# Designing an antibody Fv against a helical site on succinate dehydrogenase

This site on succinate dehydrogenase from Rhodobacterales mixes nonpolar side chains with glutamates and an arginine across two helical stretches. A binder has to cover the greasy surface without stripping water from charged groups and leaving them unpaired. All structures and binding effects described here are computed, and none has been checked by experiment.

Target sequence: MRRVTLIIASLAALGACSELSAEGDRIARASAKGVVNGVVANQFPGMNVAPITDCIIDNAAISEVYMIAEAAVVGPTPATSQLILDIAQRPATVECAANTALDSVLLGVR

Starting Fv: VH: EVQLQQSGTVLARPGASVKMSCEASGYLSGFSIMHWVKQRPGQGLEWIGAISLLSGNTSYIQKFKGKAKLTAVTSTTSVYMELSSLTNEDSAVYYCTLTNIPGLENYWGQGTLVTVSA VL: EIVLTQSPVTLSVTPGDSVSLSCRASRDINEFLHWFQQTSHESPRLLIKYASIRDSGIPSRFSGSGSGTDFTLSINSVETEDFGMYFCQQVFNTPLTFGGGTKLEIK

The predicted pose of the binder on its target:
Amino acid sequence: MRRVTLIIASLAALGACSELSAEGDRIARASAKGVVNGVVANQFPGMNVAPITDCIIDNAAISEVYMIAEAAVVGPTPATSQLILDIAQRPATVECAANTALDSVLLGVR
Amino acid sequence: EVQLQQSGTVLARPGASVKMSCEASGYLSGFSIMHWVKQRPGQGLEWIGAISLLSGNTSYIQKFKGKAKLTAVTSTTSVYMELSSLTNEDSAVYYCTLTNIPGLENYWGQGTLVTVSA
Amino acid sequence: EIVLTQSPVTLSVTPGDSVSLSCRASRDINEFLHWFQQTSHESPRLLIKYASIRDSGIPSRFSGSGSGTDFTLSINSVETEDFGMYFCQQVFNTPLTFGGGTKLEIK
């Protein structure tokens, strides 16, 4: 006899959407990193800003990452720079940057 | 699905200006950026500039600064490009193309043919 | 501005052949390179985004690889609809730029 089987396909579709969104988020973070590097380097000439950049991106909301990533295509504005500096001043960002700098000194790299 | 509809063929005289449109239909999620691309007959693709549909911020390649002007209507998904001081070198097909994040989607319009002749 | 150099300019092949198209950037652009196809008198279409990610609906015979300055578009077993122009574009920094194109034509 034929059985009526409940087919639940929604989880597979949601998983595919999550993978596309995660890839988009990764790309946006990579693009924003380039923009942040530029802005931070202008504020601190001659300094290795890469550790600060990662901390800024890690402590930004996803919507803030997207706003920063846009500047890679349409150019940064004063609002872009101010947003990056605001994120840089967050307690979590400052702690991240301090911990990263301490790790570099303790490991003796440089 | 998003579709981009561009305005029709333009015949213009040297020295004139032309304003062409690109309208996106359908739902867009995330941040959308409209780019404009020039292609002369038998030649490659040349990026002109872009405008954010969210912020209205623009960027242009140096060759087109002062030549092209991109605008968007804040309440719609329509973008306009105005080309000024037309010369024979401006005769080309002009494409609009939309990129969207985080979906990493890309759409192209059908092109607008501009012919500049005396 | 970032210059993209595509090679070869023209590639003549028989359907069923496998080919590789090259795009070289004048500076490190990480993975921020797209590949477009333009056949006949149609609008370009996106094939590969961010060096290696196939766009939705693109056949698996197309693949992209590379990072930094050297990028490759590979087409395994070329089909008759694949003949046309192929362009790379960098999306690393404004102004965005295209390569000069590679024409894939039937031998």

Numbering is sequential within each chain. Binder residues carry a VH or VL label, and unlabelled residues belong to the target.

In the starting model, VH L104 and VL Y50 rest against I27, VL F32 covers A30 and S31, and VL E31 pairs with R26. Along the other stretch, VH F31 and VH I101 meet Y66, while VH S52 and VH S55 hydrogen-bond to E70. Each variant builds on the current lead, initially this design, and only improvements carry forward.

## VH F to R at position 31, VL Y to N at position 50

This variant is expected to be a weaker binder. It removes the rings lying against Y66 and I27. Lost nonpolar packing is a plausible cause, but no reliable pose emerges to confirm it.

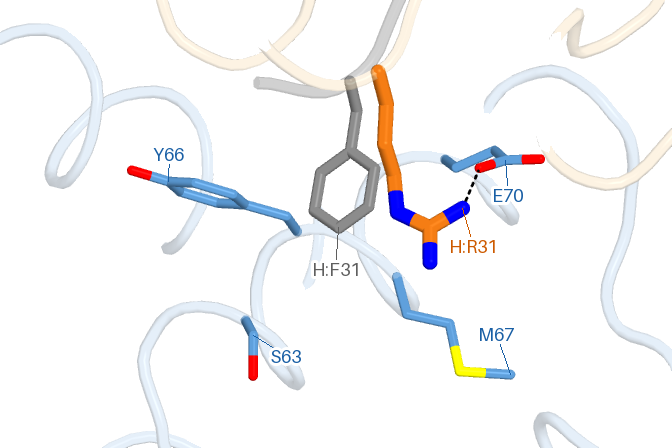
VH F to R at position 31 near Y66 and M67, with the old side chain gray, the new one orange and target residues blue. Throughout, dashed lines are the polar contacts of just the one model drawn; the text follows the consensus of the predictions, so the two can differ.

## VL F to I at position 32, VL T to D at position 94

The calculation strongly disfavors this pair and leaves its placement uncertain. In the lead, VL F32 covers A30 and S31, and VL T94 hydrogen-bonds to the backbone of A72 and V73. Aspartate may sit poorly beside backbone carbonyls, and isoleucine lacks the ring's flat face.

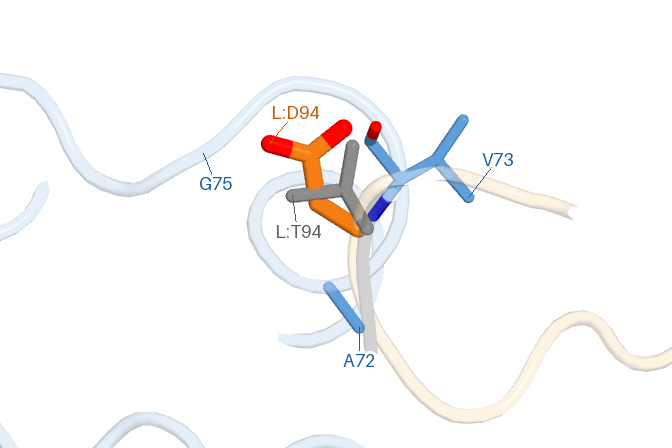
VL T to D at position 94, with A72, V73 and G75.

## VL I to M at position 53, VL N to A at position 93

The modelled interaction gets stronger, making this the current lead. VL I53 only grazes E23 and R26, whereas methionine packs against E23, perhaps through its longer reach. VL position 93 stays marginal to A72. As the pose shifts, VH S59 gains a hydrogen bond to the V73 backbone and VH L104 loses its packing against E23. Neither substitution can be credited alone.

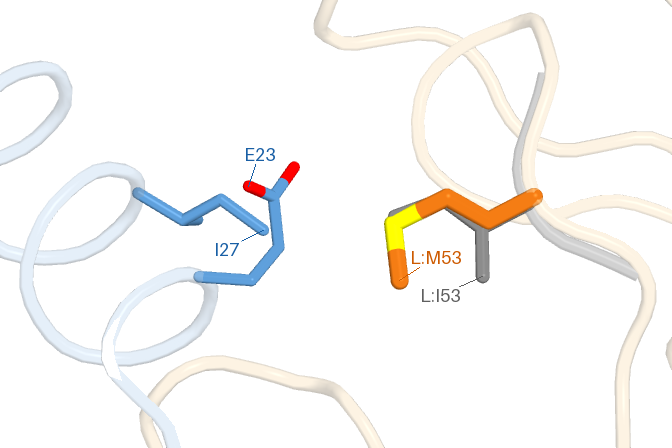
VL I to M at position 53 near E23 and I27, with the old binder overlaid on the new pose.

## VH G to K at position 56, VH L to R at position 104

These substitutions are expected to reduce affinity sharply. VH G56 has no stable contact, and VH L104 now just brushes S21, G24 and I27. A charge beside nonpolar I27 may be costly, though the new pose is unresolved.

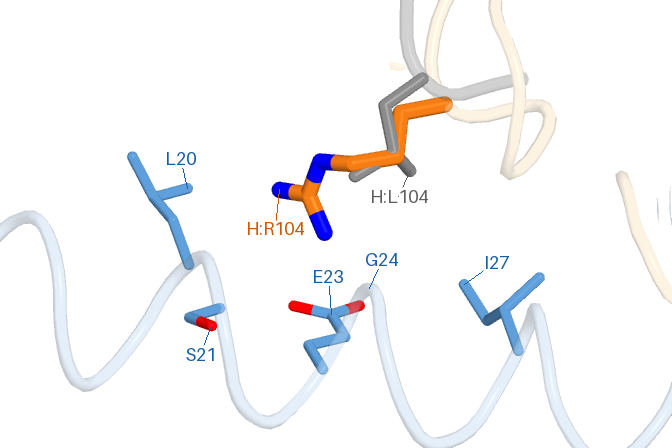
VH L to R at position 104, with S21, G24 and I27.

## VH T to P at position 58, VL Y to V at position 50

Here the modelled interaction gets weaker. Valine still meets I27, and proline skims V74 as threonine does. The pose moves, however, separating VH F31 from Y66 and M67 and breaking the bond from VH S55 to E70. These indirect losses may explain the decline.

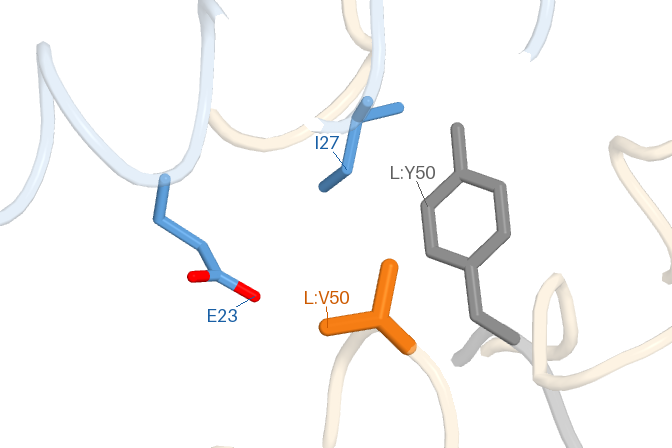
VL Y to V at position 50, with E23 and I27.

## VH F to E at position 31, VH S to K at position 55

A much weaker binder is expected. Charged groups replace both the ring against Y66 and M67 and a hydroxyl bonded to E70. Lysine could in principle pair with E70, but no dependable pose supports that.

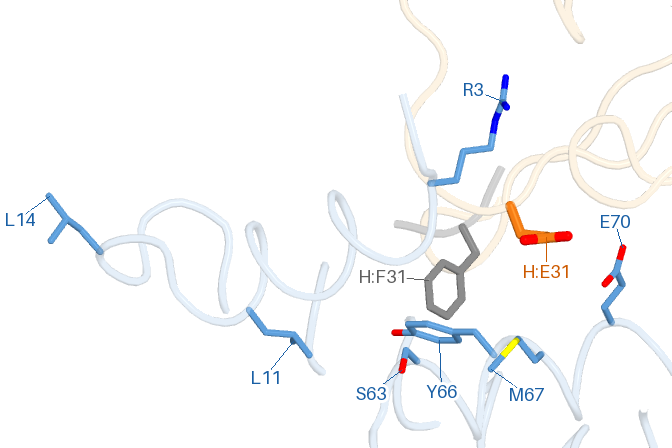
VH F to E at position 31, with Y66, M67 and E70.

## VH G to N at position 30, VH L to Q at position 104

This variant is disfavored by the calculation. VH position 30 has no lasting contact either way, and in a shifted pose glutamine packs against I27, which leucine only brushes. The contacts do not explain the loss.

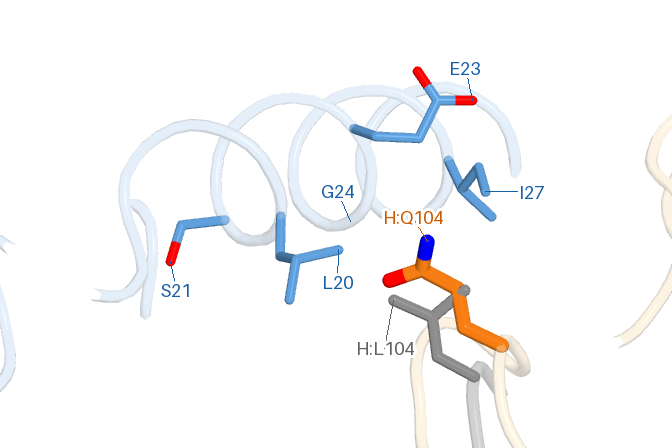
VH L to Q at position 104, with G24 and I27.

## VH G to L at position 56, VL E to I at position 31

The modelled interaction gets far weaker, with no trustworthy pose. Isoleucine cannot keep the salt bridge to R26. VH G56 makes no steady contact, but replacing a glycine might strain its loop.

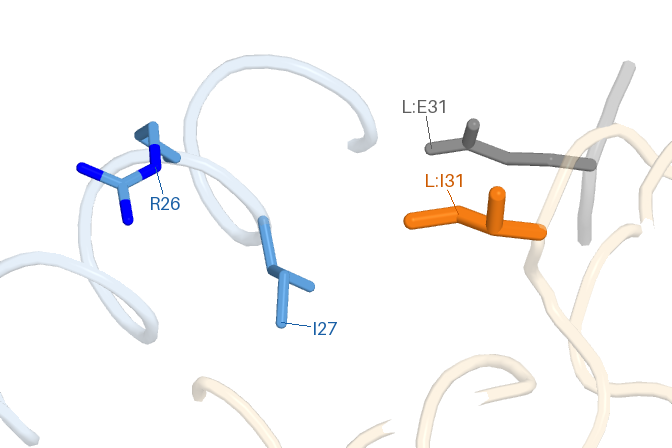
VL E to I at position 31, with R26 and I27.

## VL F to L at position 32, VL M to R at position 53

Together these are expected to reduce affinity greatly. They remove the ring over A30 and S31 and the methionine against E23. The variant cannot be placed reliably, so any pairing of arginine with E23 is speculative.

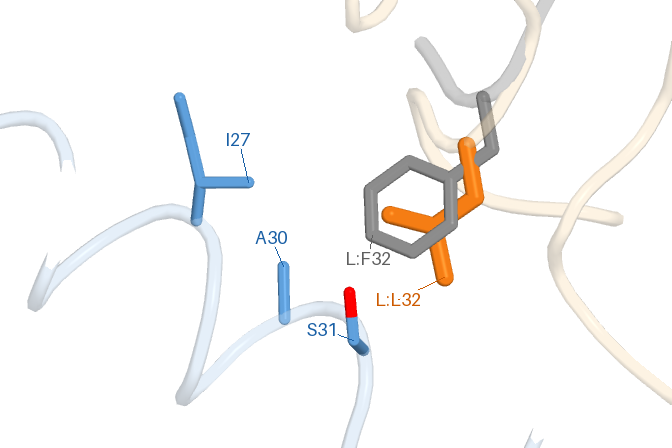
VL F to L at position 32, with I27, A30 and S31.

## VH I to E at position 33

This single substitution is heavily disfavored by the calculation. The isoleucine lightly touches E70, V73 and V74. No clear pose results, but a carboxylate here would probably repel E70 and be poorly solvated beside the valines.

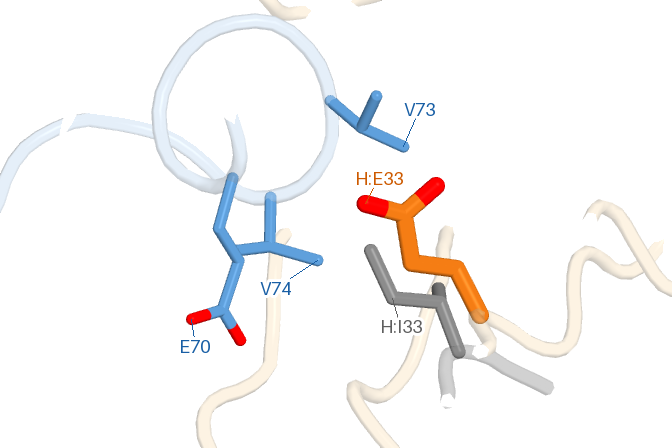
VH I to E at position 33, with E70, V73 and V74.

## VH I to F at position 51, VH L to F at position 104

The result is expected to be a weaker binder. VH F104 packs against G24 and I27, but VH position 51 loses its faint contact with V74, and VH P102 no longer packs against A28. Added bulk may gain one contact at the expense of others.

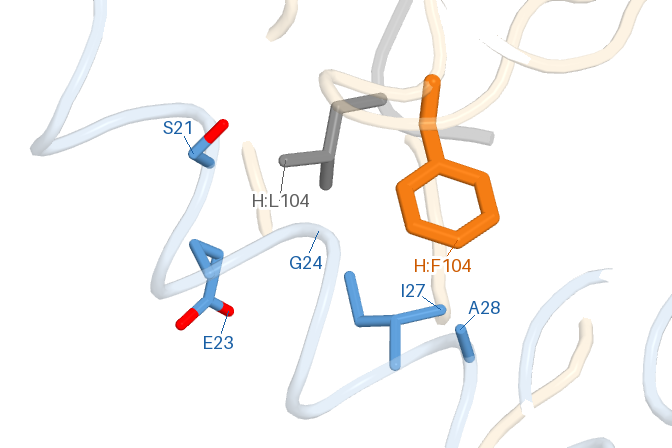
VH L to F at position 104, with G24, I27 and A28.

## VH S to V at position 55

This substitution is expected to reduce affinity, probably because valine cannot hydrogen-bond to E70. The pose also shifts: VH I33 settles against E70, while VH S59 loses its bond to V73 and VH P102 its packing against A28.

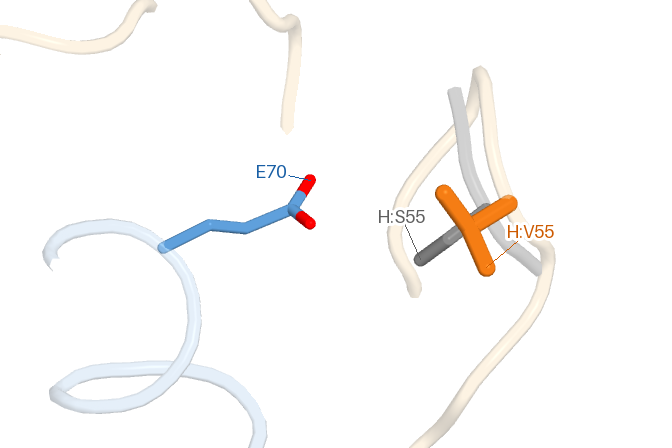
VH S to V at position 55, with E70.

## VH P to E at position 102, VL T to S at position 94

The calculation favors this pair, which becomes the current lead. Glutamate retains proline's packing against Y66 but gives up G24, I27 and A28. Serine keeps the backbone bond to A72, packs against V73 and hydrogen-bonds to its backbone. In the shifted pose, VH L104 regains E23 and VH S59 loses its bond to V73. The serine's fit may outweigh the losses, but the two substitutions are not tested separately.

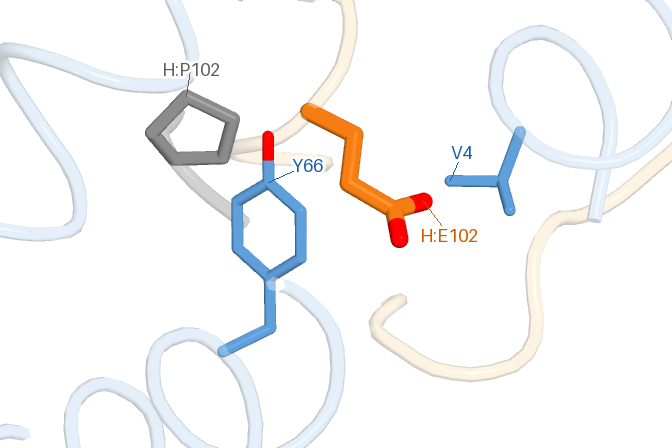
VH P to E at position 102 near Y66, with the old binder overlaid on the new pose.

## VL E to Q at position 31, VL Y to P at position 50

The modelled interaction weakens. Neither new residue holds a target contact, so the R26 salt bridge and the tyrosine's packing against I27 disappear, which likely accounts for the result. VH L104 also loses E23.

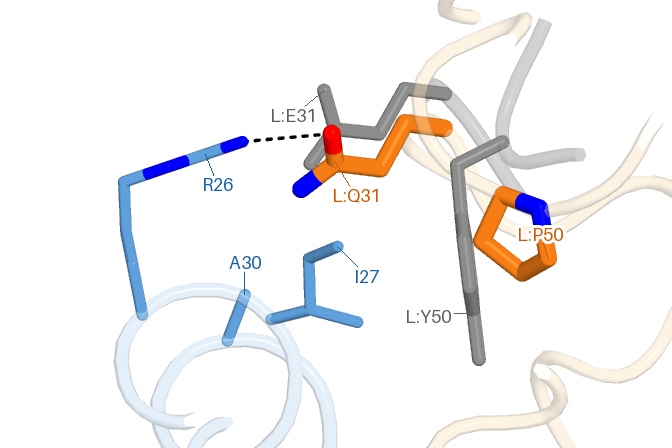
VL E to Q at position 31 and Y to P at position 50, with R26, I27 and A30.

## VH S to L at position 29, VH E to D at position 105

This pair is disfavored by the calculation. Neither position steadily touches the target before or after, so the contacts offer no explanation.

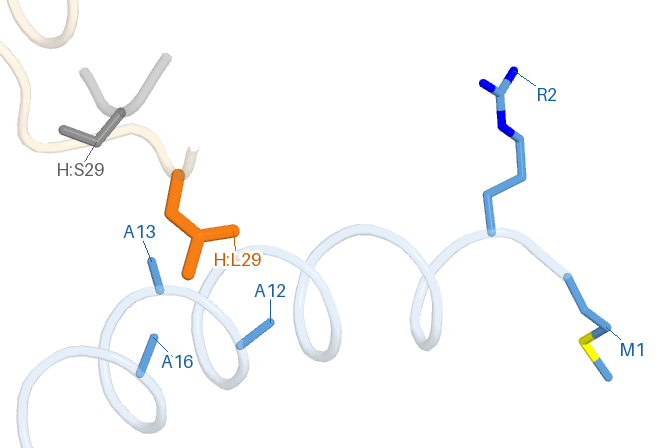
VH S to L at position 29, with M1, R2, A12, A13 and A16.

## VH L to R at position 54

This substitution is expected to enhance affinity and is kept. Leucine hardly reaches E70, whereas arginine forms a salt bridge with it and packs against M67. A long chain with a positive tip appears to suit these adjoining nonpolar and acidic groups.

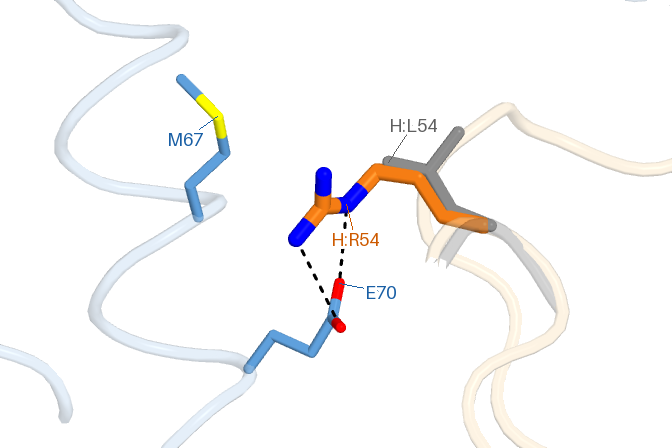
VH L to R at position 54 near M67 and E70, with the old binder overlaid on the new pose.

## The final design and what the site asks for

The last variant is the best overall, with a confidently modelled interface, and is expected to be a far stronger binder than the start. Its new residues are VH R54, VH E102, VL M53, VL A93 and VL S94.

Final Fv: VH: EVQLQQSGTVLARPGASVKMSCEASGYLSGFSIMHWVKQRPGQGLEWIGAISLRSGNTSYIQKFKGKAKLTAVTSTTSVYMELSSLTNEDSAVYYCTLTNIEGLENYWGQGTLVTVSA VL: EIVLTQSPVTLSVTPGDSVSLSCRASRDINEFLHWFQQTSHESPRLLIKYASMRDSGIPSRFSGSGSGTDFTLSINSVETEDFGMYFCQQVFASPLTFGGGTKLEIK

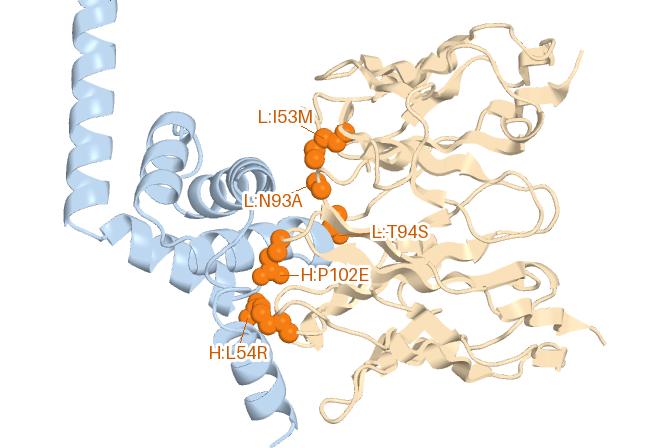
The final complex, with the target pale blue, the binder pale orange and side chains that differ from the start as orange spheres.

Around E70, the predictions favor hydroxyls at VH positions 52 and 55, arginine at VH 54 and nonpolar isoleucine at VH 33. Nearby, VH F31, VH I101 and VH E102 cover Y66, VH N57 and VH S59 meet V74, and the small VL S94 bonds to the backbone of A72 and V73.

On the other helical stretch, they favor an acid at VL 31 facing R26, aromatic rings at VL 32 and VL 50, and flexible nonpolar side chains at VL 53 and VH 104. These preferences come from paired substitutions and are less certain individually.

The clearest things to avoid are an acid at VH 33 and valine in place of the hydroxyl-bearing VH S55. The calculation also disfavors every variant that removes the rings at VH 31, VL 32 or VL 50, breaks the R26 salt bridge, puts aspartate at VL 94, or replaces VH G56 or VH L104.